# Shaping a nanobody against 5-formyltetrahydrofolate cyclo-ligase

How does a binder cover a surface that mixes lysines and arginines with aromatic rings, aliphatic side chains and exposed loop backbone? Burying the oily parts pays, but each polar group taken out of water needs a new partner. This site on 5-formyltetrahydrofolate cyclo-ligase, from a Bacteroidales bacterium, poses that problem. Every structure and binding outcome here comes from computation, not experiment.

Target sequence: MDNLKIKELKDKKTARKYIKQLINNINPDSREKKASQVWDRVSLHPRFRNAKVVMTYWSFGDELPSHDFVLNWSFQKIILLPRIDGDNIVPVRFMGMEYMSIANKYGIIEPVGDPWQDYDKIDLVLVPALAYDHNGHRLGRGKGYYDRFLKKLNAYTIGIAFEEQILDYIPYDDNDVKIDEVIFYQPLRYIFISISL

Starting nanobody: QVKLQQSGGGLVQPGGSLRLSCAASESILSRSNTGWYRQAPGNQRELVATIDSNGFALYADSVKGRFTISRDNAKNTVYLQMNNLEPGDTAVYYCNLVDYIDYEDPDNYWGQGTQVTVSS

The two are predicted to dock like this:
Amino acid sequence: MDNLKIKELKDKKTARKYIKQLINNINPDSREKKASQVWDRVSLHPRFRNAKVVMTYWSFGDELPSHDFVLNWSFQKIILLPRIDGDNIVPVRFMGMEYMSIANKYGIIEPVGDPWQDYDKIDLVLVPALAYDHNGHRLGRGKGYYDRFLKKLNAYTIGIAFEEQILDYIPYDDNDVKIDEVIFYQPLRYIFISISL
Amino acid sequence: QVKLQQSGGGLVQPGGSLRLSCAASESILSRSNTGWYRQAPGNQRELVATIDSNGFALYADSVKGRFTISRDNAKNTVYLQMNNLEPGDTAVYYCNLVDYIDYEDPDNYWGQGTQVTVSS
């Protein structure tokens, strides 16, 4: 098993195929409940509590659901969402559901509005990915959008994931940007089982 | 390996209504973006409506207010309710399910197509 996992993760293409299997095994009926547990941890995090301007994401496909989090906090914080602009992403303030549209080649819903110009005012970036490892490496979808974006910032970065998206190892190279922290939720059932035995 | 089975469609007079259905072979709608596209003869396939994994829907301007996309995760089925149909809506309608795990090698599934014909 361990040799096969190490061999399967030797490059990013192989890692994406592997993580797809793990993500497909997440019970679809529990995704929103699992996501809310992750977002509860984010909401209590000092970097989030103290932040005025937060860049996060508008979840699509198999991403950890973020829509309720964006909606709930947009009344209290400036929430920025990514929009694809050529080979890059730009932050755009979430202004409500009426200001969301499809304008990219992937059919992904994006915020409408002027790009946010004040990058130095972004306090925190909540980063989506397919997977993370314990060293802050992250597996994206293959276009390097966040790697190029994060190089423009000094903001604190937190990866957002289901526990199934945490891998022992993610292939990386010199162009990849590490994140500062990963938040996922691991139920206390392992600690409870150990105590009960 | 996801299969999309379409049903509905047919011939209708202008002003009429149709409901298209698209059933997925697996329980994946809550993790996937789905949509309806249409193609008239000699034209490129065009987007009609999408619904994301969280249930948020968007529409092409040409159908907004007349068409409604919806889904039933328990039945693994996406619907397109088409009201006040016009001759310009005549096309083959395709449902689509897409997953961009890898932008260079996406999982992209299409239904077999359903003919809609609007004529007096």

Numbering runs sequentially along each chain, not by an antibody scheme. Each mutant is made from, and compared with, the best design so far, called the template.

## 1. S32R, F56W, L58I, D107S

In the binder's CDR2, F56 rests on target M97 and I109, and L58 on target S101, I102 and I109. Binder D107 pairs with target K20, while S32 has no steady partner.

Predicted binding is reduced, and the starting design remains the template. The mutant cannot be placed reliably, so its contacts offer no explanation.

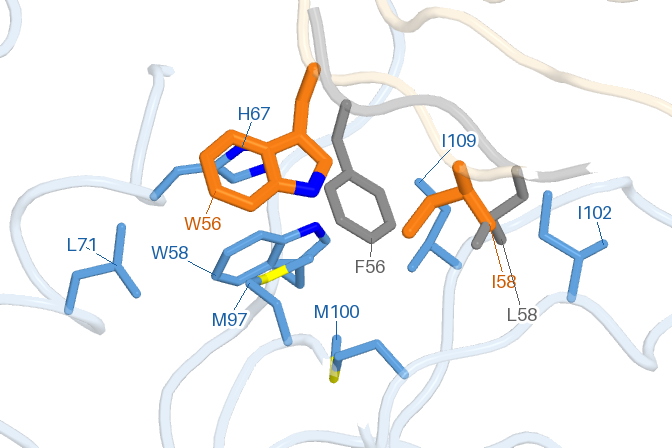
F56W and L58I near target W58, M97, I102 and I109, with old side chains gray, new ones orange and target residues blue. Dashes in these pictures mark polar contacts in a single prediction; the text counts only contacts that most of the models share.

## 2. N33Y, S53Q, Y100N, D102Q

Binder N33 grazes target F60 and G61, and S53 hydrogen-bonds to the G61 backbone. In CDR3, Y100 contacts target Y106 and R141, while D102 forms salt bridges with target K13 and R16.

This mutant underperforms badly in silico and finds no dependable pose. Losing an aromatic ring and two salt bridges together may be too costly.

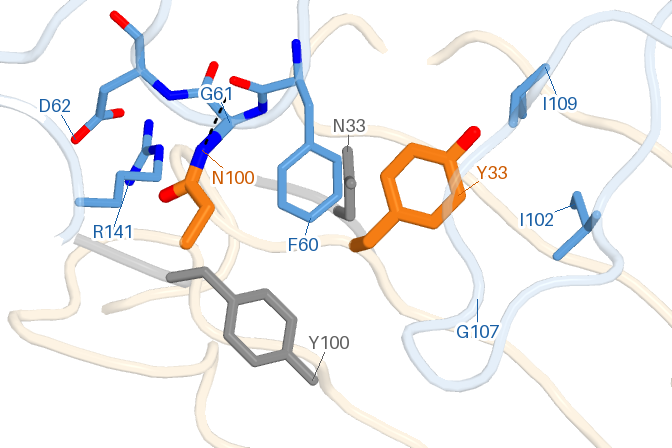
N33Y and Y100N with target F60, G61 and R141.

## 3. L58A, Y100F, E104D, N108Q

Binder L58 lies on target S101, I102 and I109, and Y100 on target Y106, with a backbone hydrogen bond to R141. Binder E104 only brushes target G142 and K143, and N108 has no lasting contact.

Predicted binding is improved, and all four replacements enter the template. F100 now touches target F60, Y106 and I108, its backbone bonding to K20 as well as R141. D104 forms a salt bridge with target K143, Q108 reaches target Y106, and A58 keeps target I102. Elsewhere, binder S30, N33 and Y37 gain hydrogen bonds, though D102 loses its bridge to target R16. Removing a hydroxyl and trimming a leucine may let the binder settle differently, but no single replacement can claim the gain.

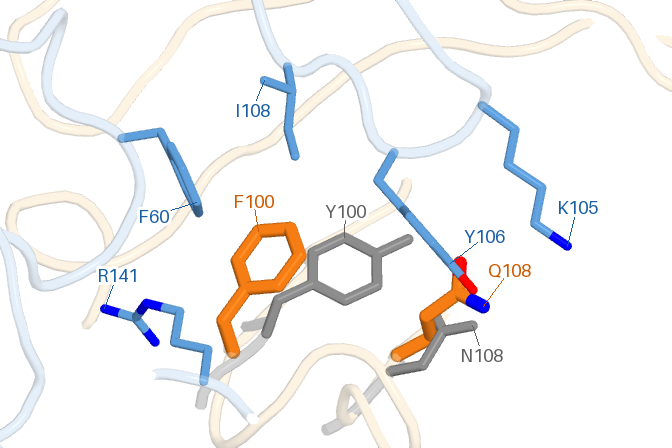
Y100F and N108Q with target F60, Y106, I108 and R141.

## 4. A58L, F100Y

Two binder positions return to their starting residues. A58 touches target I102, and the F100 ring sits among target F60, Y106 and I108.

Predicted binding is sharply reduced, with no trustworthy pose. Since D104 and Q108 remain, the template appears to depend on A58, F100 or both.

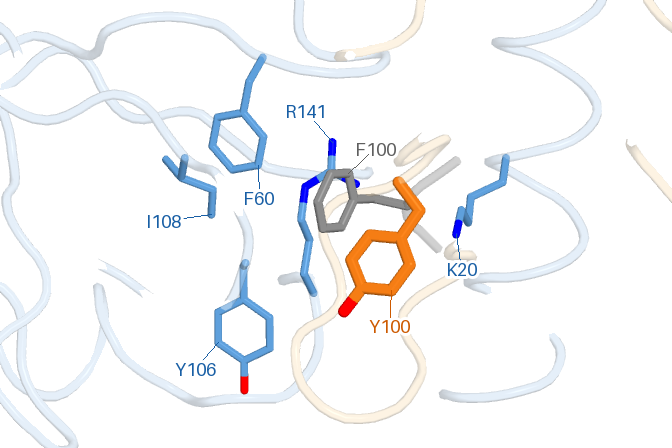
F100Y beside target F60, Y106 and I108.

## 5. N33D, T34A, N54D, Q108E

Three binder amides become acids: N33, bonded to the target G61 backbone; N54, bonded to target S59; and Q108, resting on target Y106. Binder T34 has no regular partner.

The mutant greatly underperforms in silico, and its placement is uncertain. Carboxylates cannot donate hydrogen bonds and are costly to bury, which may matter even on a target with many basic residues.

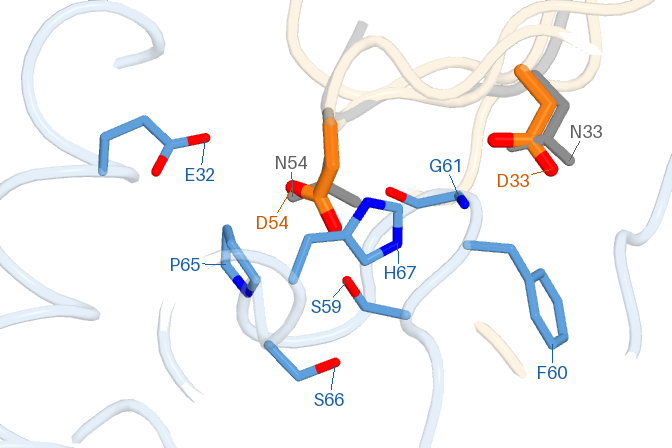
N54D and N33D laid onto the template's pose, near target S59, G61 and H67.

## 6. D102N, Y103Q

Binder D102 leans on target R141. Y103 nestles among target F60, R141, K143 and Y145, and bonds backbone to backbone with R141.

A large reduction in predicted binding follows. No reliable pose emerges, but glutamine probably cannot replace the broad face that tyrosine offers to rings and long basic side chains.

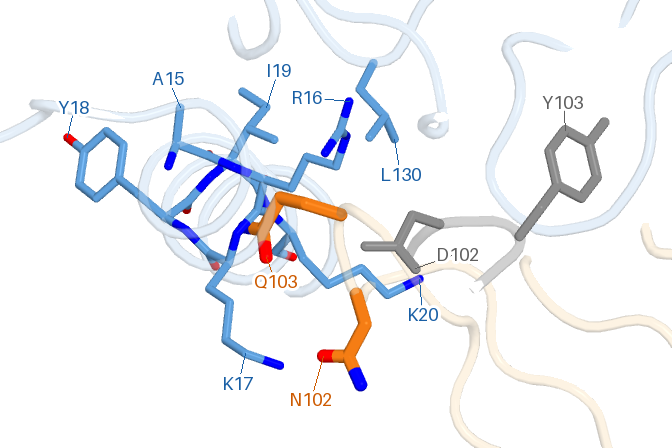
Y103Q and D102N overlaid on the template's pose, with target R16, K20 and L130.

## 7. F56M, Y103I, D104E, D105Y

Binder F56 contacts target W58, H67, M97, M100 and I109, while Y103 contacts target F60, R141, K143 and Y145. D104 pairs with target K143, and binder D105 has no steady contact.

In silico, the mutant underperforms by a wide margin and lacks a convincing pose. Removing two well-surrounded rings is a plausible cause, although the other replacements may contribute.

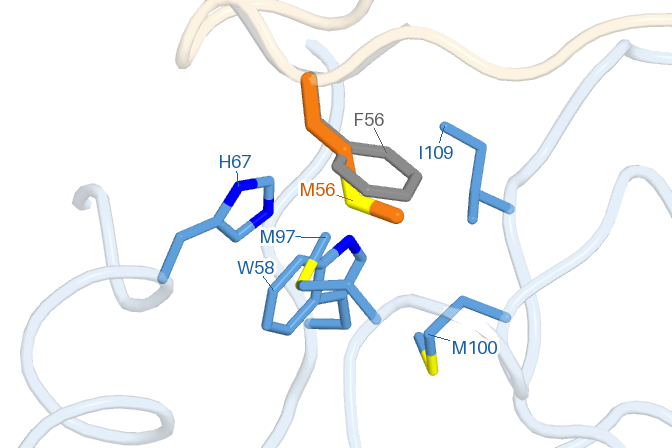
F56M among target W58, H67, M97, M100 and I109.

## 8. N54D, F56A

Binder N54 hydrogen-bonds to target S59 and touches P65 and H67. F56 covers the patch around target W58, M97 and I109.

Predicted binding is reduced. D54 hydrogen-bonds to target S59 and H67, but A56 reaches only target W58. With polar contacts still present at position 54, lost hydrophobic packing is the likelier cause.

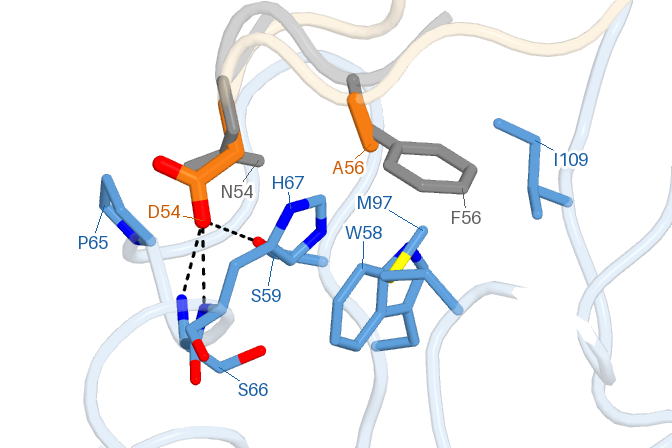
N54D and F56A with target W58, S59, H67, M97 and I109.

## 9. D52T, N54A

Binder D52 makes only glancing contact with target W58, S59 and H67. N54 holds its hydrogen bonds to target S59, alongside P65 and H67.

This mutant outperforms the template in silico, and both replacements are carried forward. T52 fits against target H67 and I109, while A54 keeps H67 and gives up the hydrogen bonds. Threonine may suit this partly oily spot better than an unpaired acid, and the lost bonds may have offered little advantage over bonds to water.

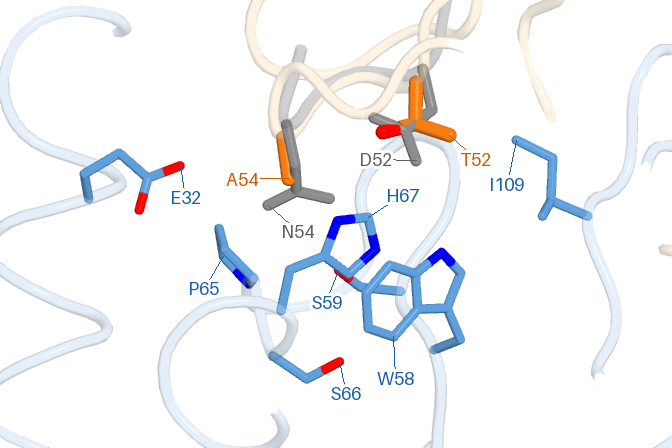
N54A and D52T near target S59, H67 and I109.

## 10. T50I, I101E, D102V, Q108V

Binder T50 meets target I102, G107 and I109, and I101 lies along target R16 and K20. D102 skims target R141, and Q108 touches target Y106.

Predicted binding is greatly reduced, and the pose is unresolved. Glutamate beside two positive charges looks attractive, but isoleucine may be using their hydrocarbon stems. Four simultaneous replacements leave that idea unproven.

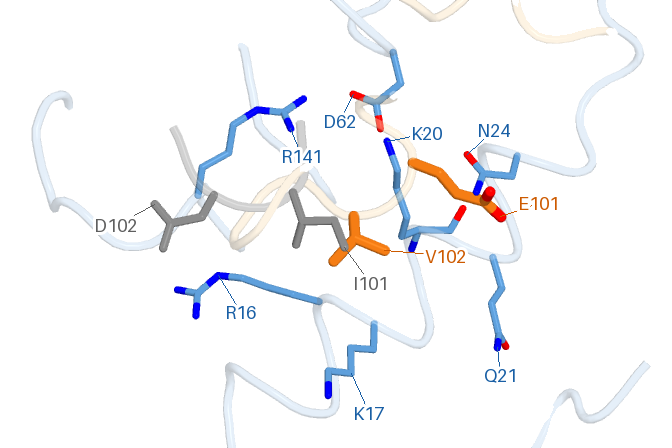
I101E and D102V laid onto the template's pose, with target R16, K20 and R141.

## 11. R31I, S32F, D99F, F100Y

Binder R31 hydrogen-bonds to target N24 and the D62 backbone, close to the like charge of K20. Binder S32 grazes target G61, D99 pairs with target K20, and F100 contacts target F60, Y106 and I108.

The mutant underperforms heavily in silico. I31 keeps the backbone bond but loses target N24, and F32 adds nothing. F99 trades the salt bridge for packing, although binder D107 now pairs with target K20. Y100 loses target I108 and the bond to K20. The added hydrophobic surface apparently fails to repay these losses.

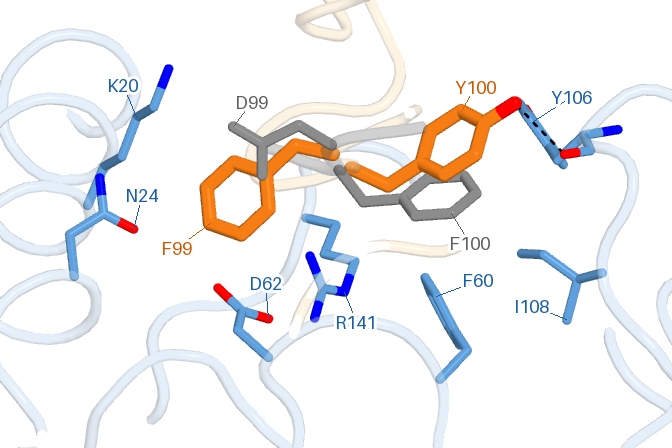
F100Y and D99F with target K20, F60, D62, Y106 and I108.

## 12. T52V, A54H

Binder T52 and A54 both touch target H67, and T52 also reaches target I109.

Here predicted binding is strongly reduced. V52 loses target I109, H54 spreads across target E32, P65 and H67, and binder F56 exchanges target M100 for H67. The bulkier histidine may nudge CDR2 out of place, or the threonine hydroxyl may matter.

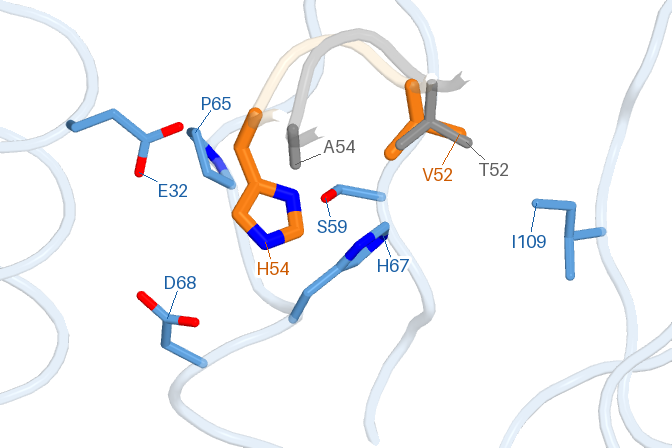
A54H and T52V near target E32, P65, H67 and I109.

## 13. S30G, D104I

The backbone of binder S30 hydrogen-bonds to target R31, and binder D104 forms a salt bridge with target K143.

The pair underperforms severely in silico, leaving no credible pose. Isoleucine cannot pair with lysine's charge, and glycine may loosen CDR1; either could be responsible.

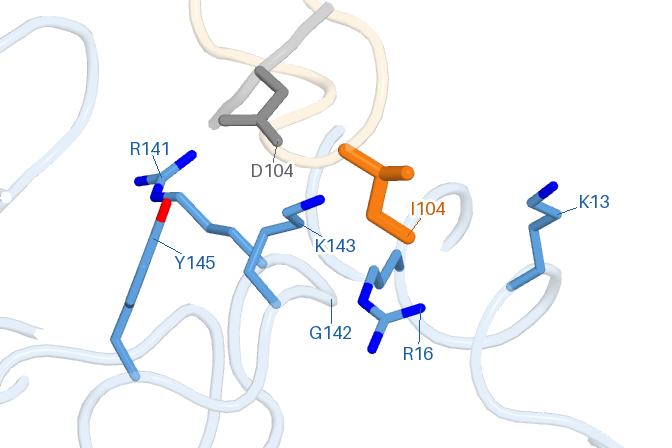
D104I overlaid on the template's pose, near target R141, K143 and Y145.

## 14. R31F, A58L

Binder R31 engages target N24 and D62, while A58 sits against target I102 and I109.

Predicted binding is much reduced, and the nanobody shifts. F31 only brushes target G61, and L58 scarcely reaches target I102. Binder N33 and Y37 lose their hydrogen bonds to the target backbone, though L29 and S30 find new contacts. Losing the arginine's hold or crowding position 58 could explain the movement.

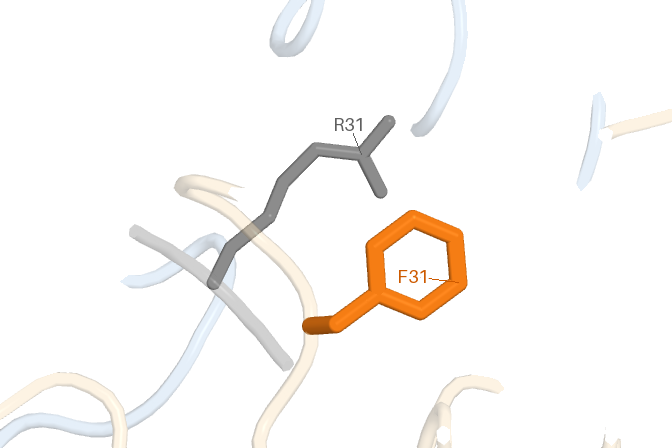
R31F with the old binder laid onto the new pose, and no target residue near enough to draw.

## 15. S27G, R31L, S53R, D104S

Binder S27 skims target P28, and binder R31 bonds to target N24 and D62. S53 bonds to the target G61 backbone, and D104 pairs with target K143.

In silico, this combination falls far below the template. R53 gains a salt bridge with target E32, but leaves G61 and approaches the target's positive R31. L31 loses the arginine's hydrogen bonds, and S104 hardly touches target K143. One new ion pair seems too little compensation.

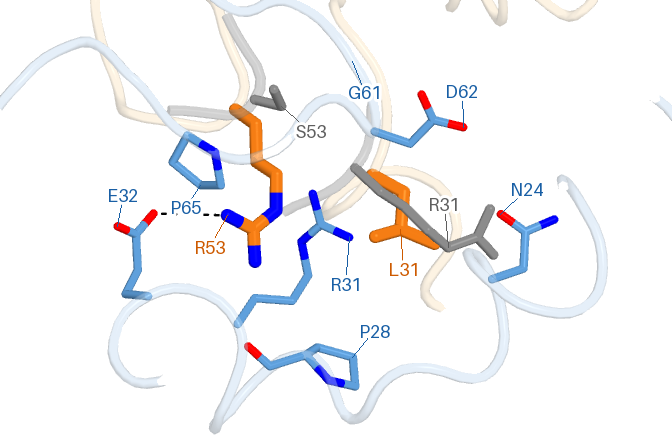
R31L and S53R with target N24, R31, E32, G61 and D62.

## 16. S32N, S53N, Y59D, I101F

Binder S32 and Y59 lightly touch target G61 and I102, respectively. S53 bonds to the target G61 backbone, and I101 rests on target R16 and K20.

Predicted binding is steeply reduced. F101 reaches further, to target I19, I23, D62 and L130, but N53 loses the hydrogen bond, and N32 and D59 have no steady partners. Binder A54 also leaves target H67, and F56 leaves target M100. Disturbing CDR2 may outweigh the extra packing in CDR3.

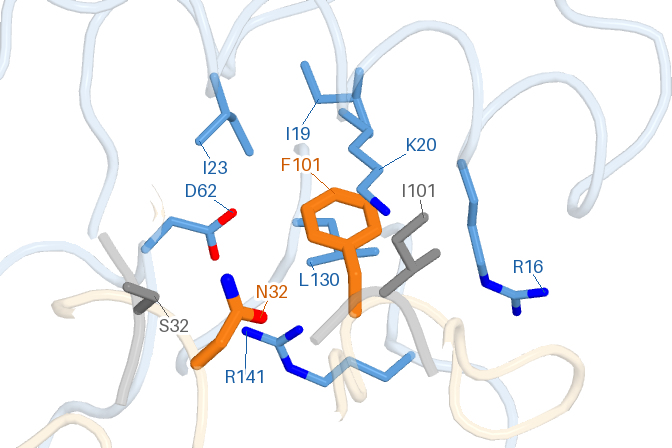
I101F and S32N with target R16, I19, K20, I23 and L130.

## What this target wants from a binder

The best design is mutant 9, which carries D52T, N54A, L58A, Y100F, E104D and N108Q. It far outperforms the start in silico, although its modelled interface is only moderately confident.

Final sequence: QVKLQQSGGGLVQPGGSLRLSCAASESILSRSNTGWYRQAPGNQRELVATITSAGFAAYADSVKGRFTISRDNAKNTVYLQMNNLEPGDTAVYYCNLVDFIDYDDPDQYWGQGTQVTVSS

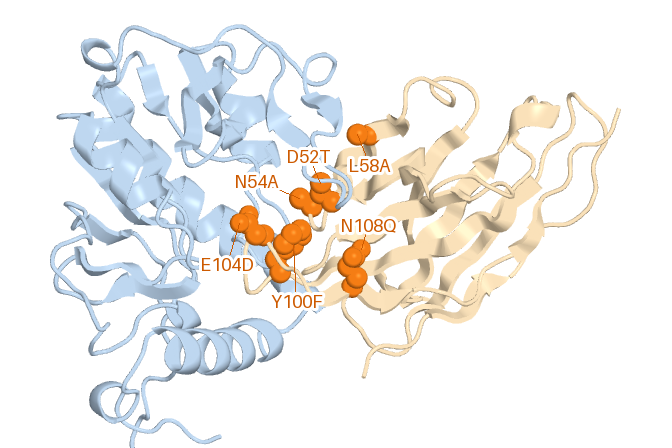
The final complex, with the target pale blue, the binder pale orange and side chains that differ from the start as orange spheres.

The predictions favor three aromatic anchors on the binder: F56 on target W58, M97, M100 and I109; F100 on target F60, Y106 and I108; and Y103 among target F60, R141, K143 and Y145. They also favor compact CDR2 side chains, with T52 and A54 against target H67 and A58 against target I102 and I109.

The favored polar groups have specific partners. Binder R31 bonds to target N24, N33 and S53 bond to the target G61 backbone, and D99 and D104 pair with target K20 and K143.

The predictions disfavor mutants that remove the anchor rings, restore tyrosine at binder position 100, enlarge positions 53, 54 or 58, swap interface amides for acids, or put oily residues in place of paired polar ones. Because every mutant combines replacements, these position-by-position preferences remain inferences.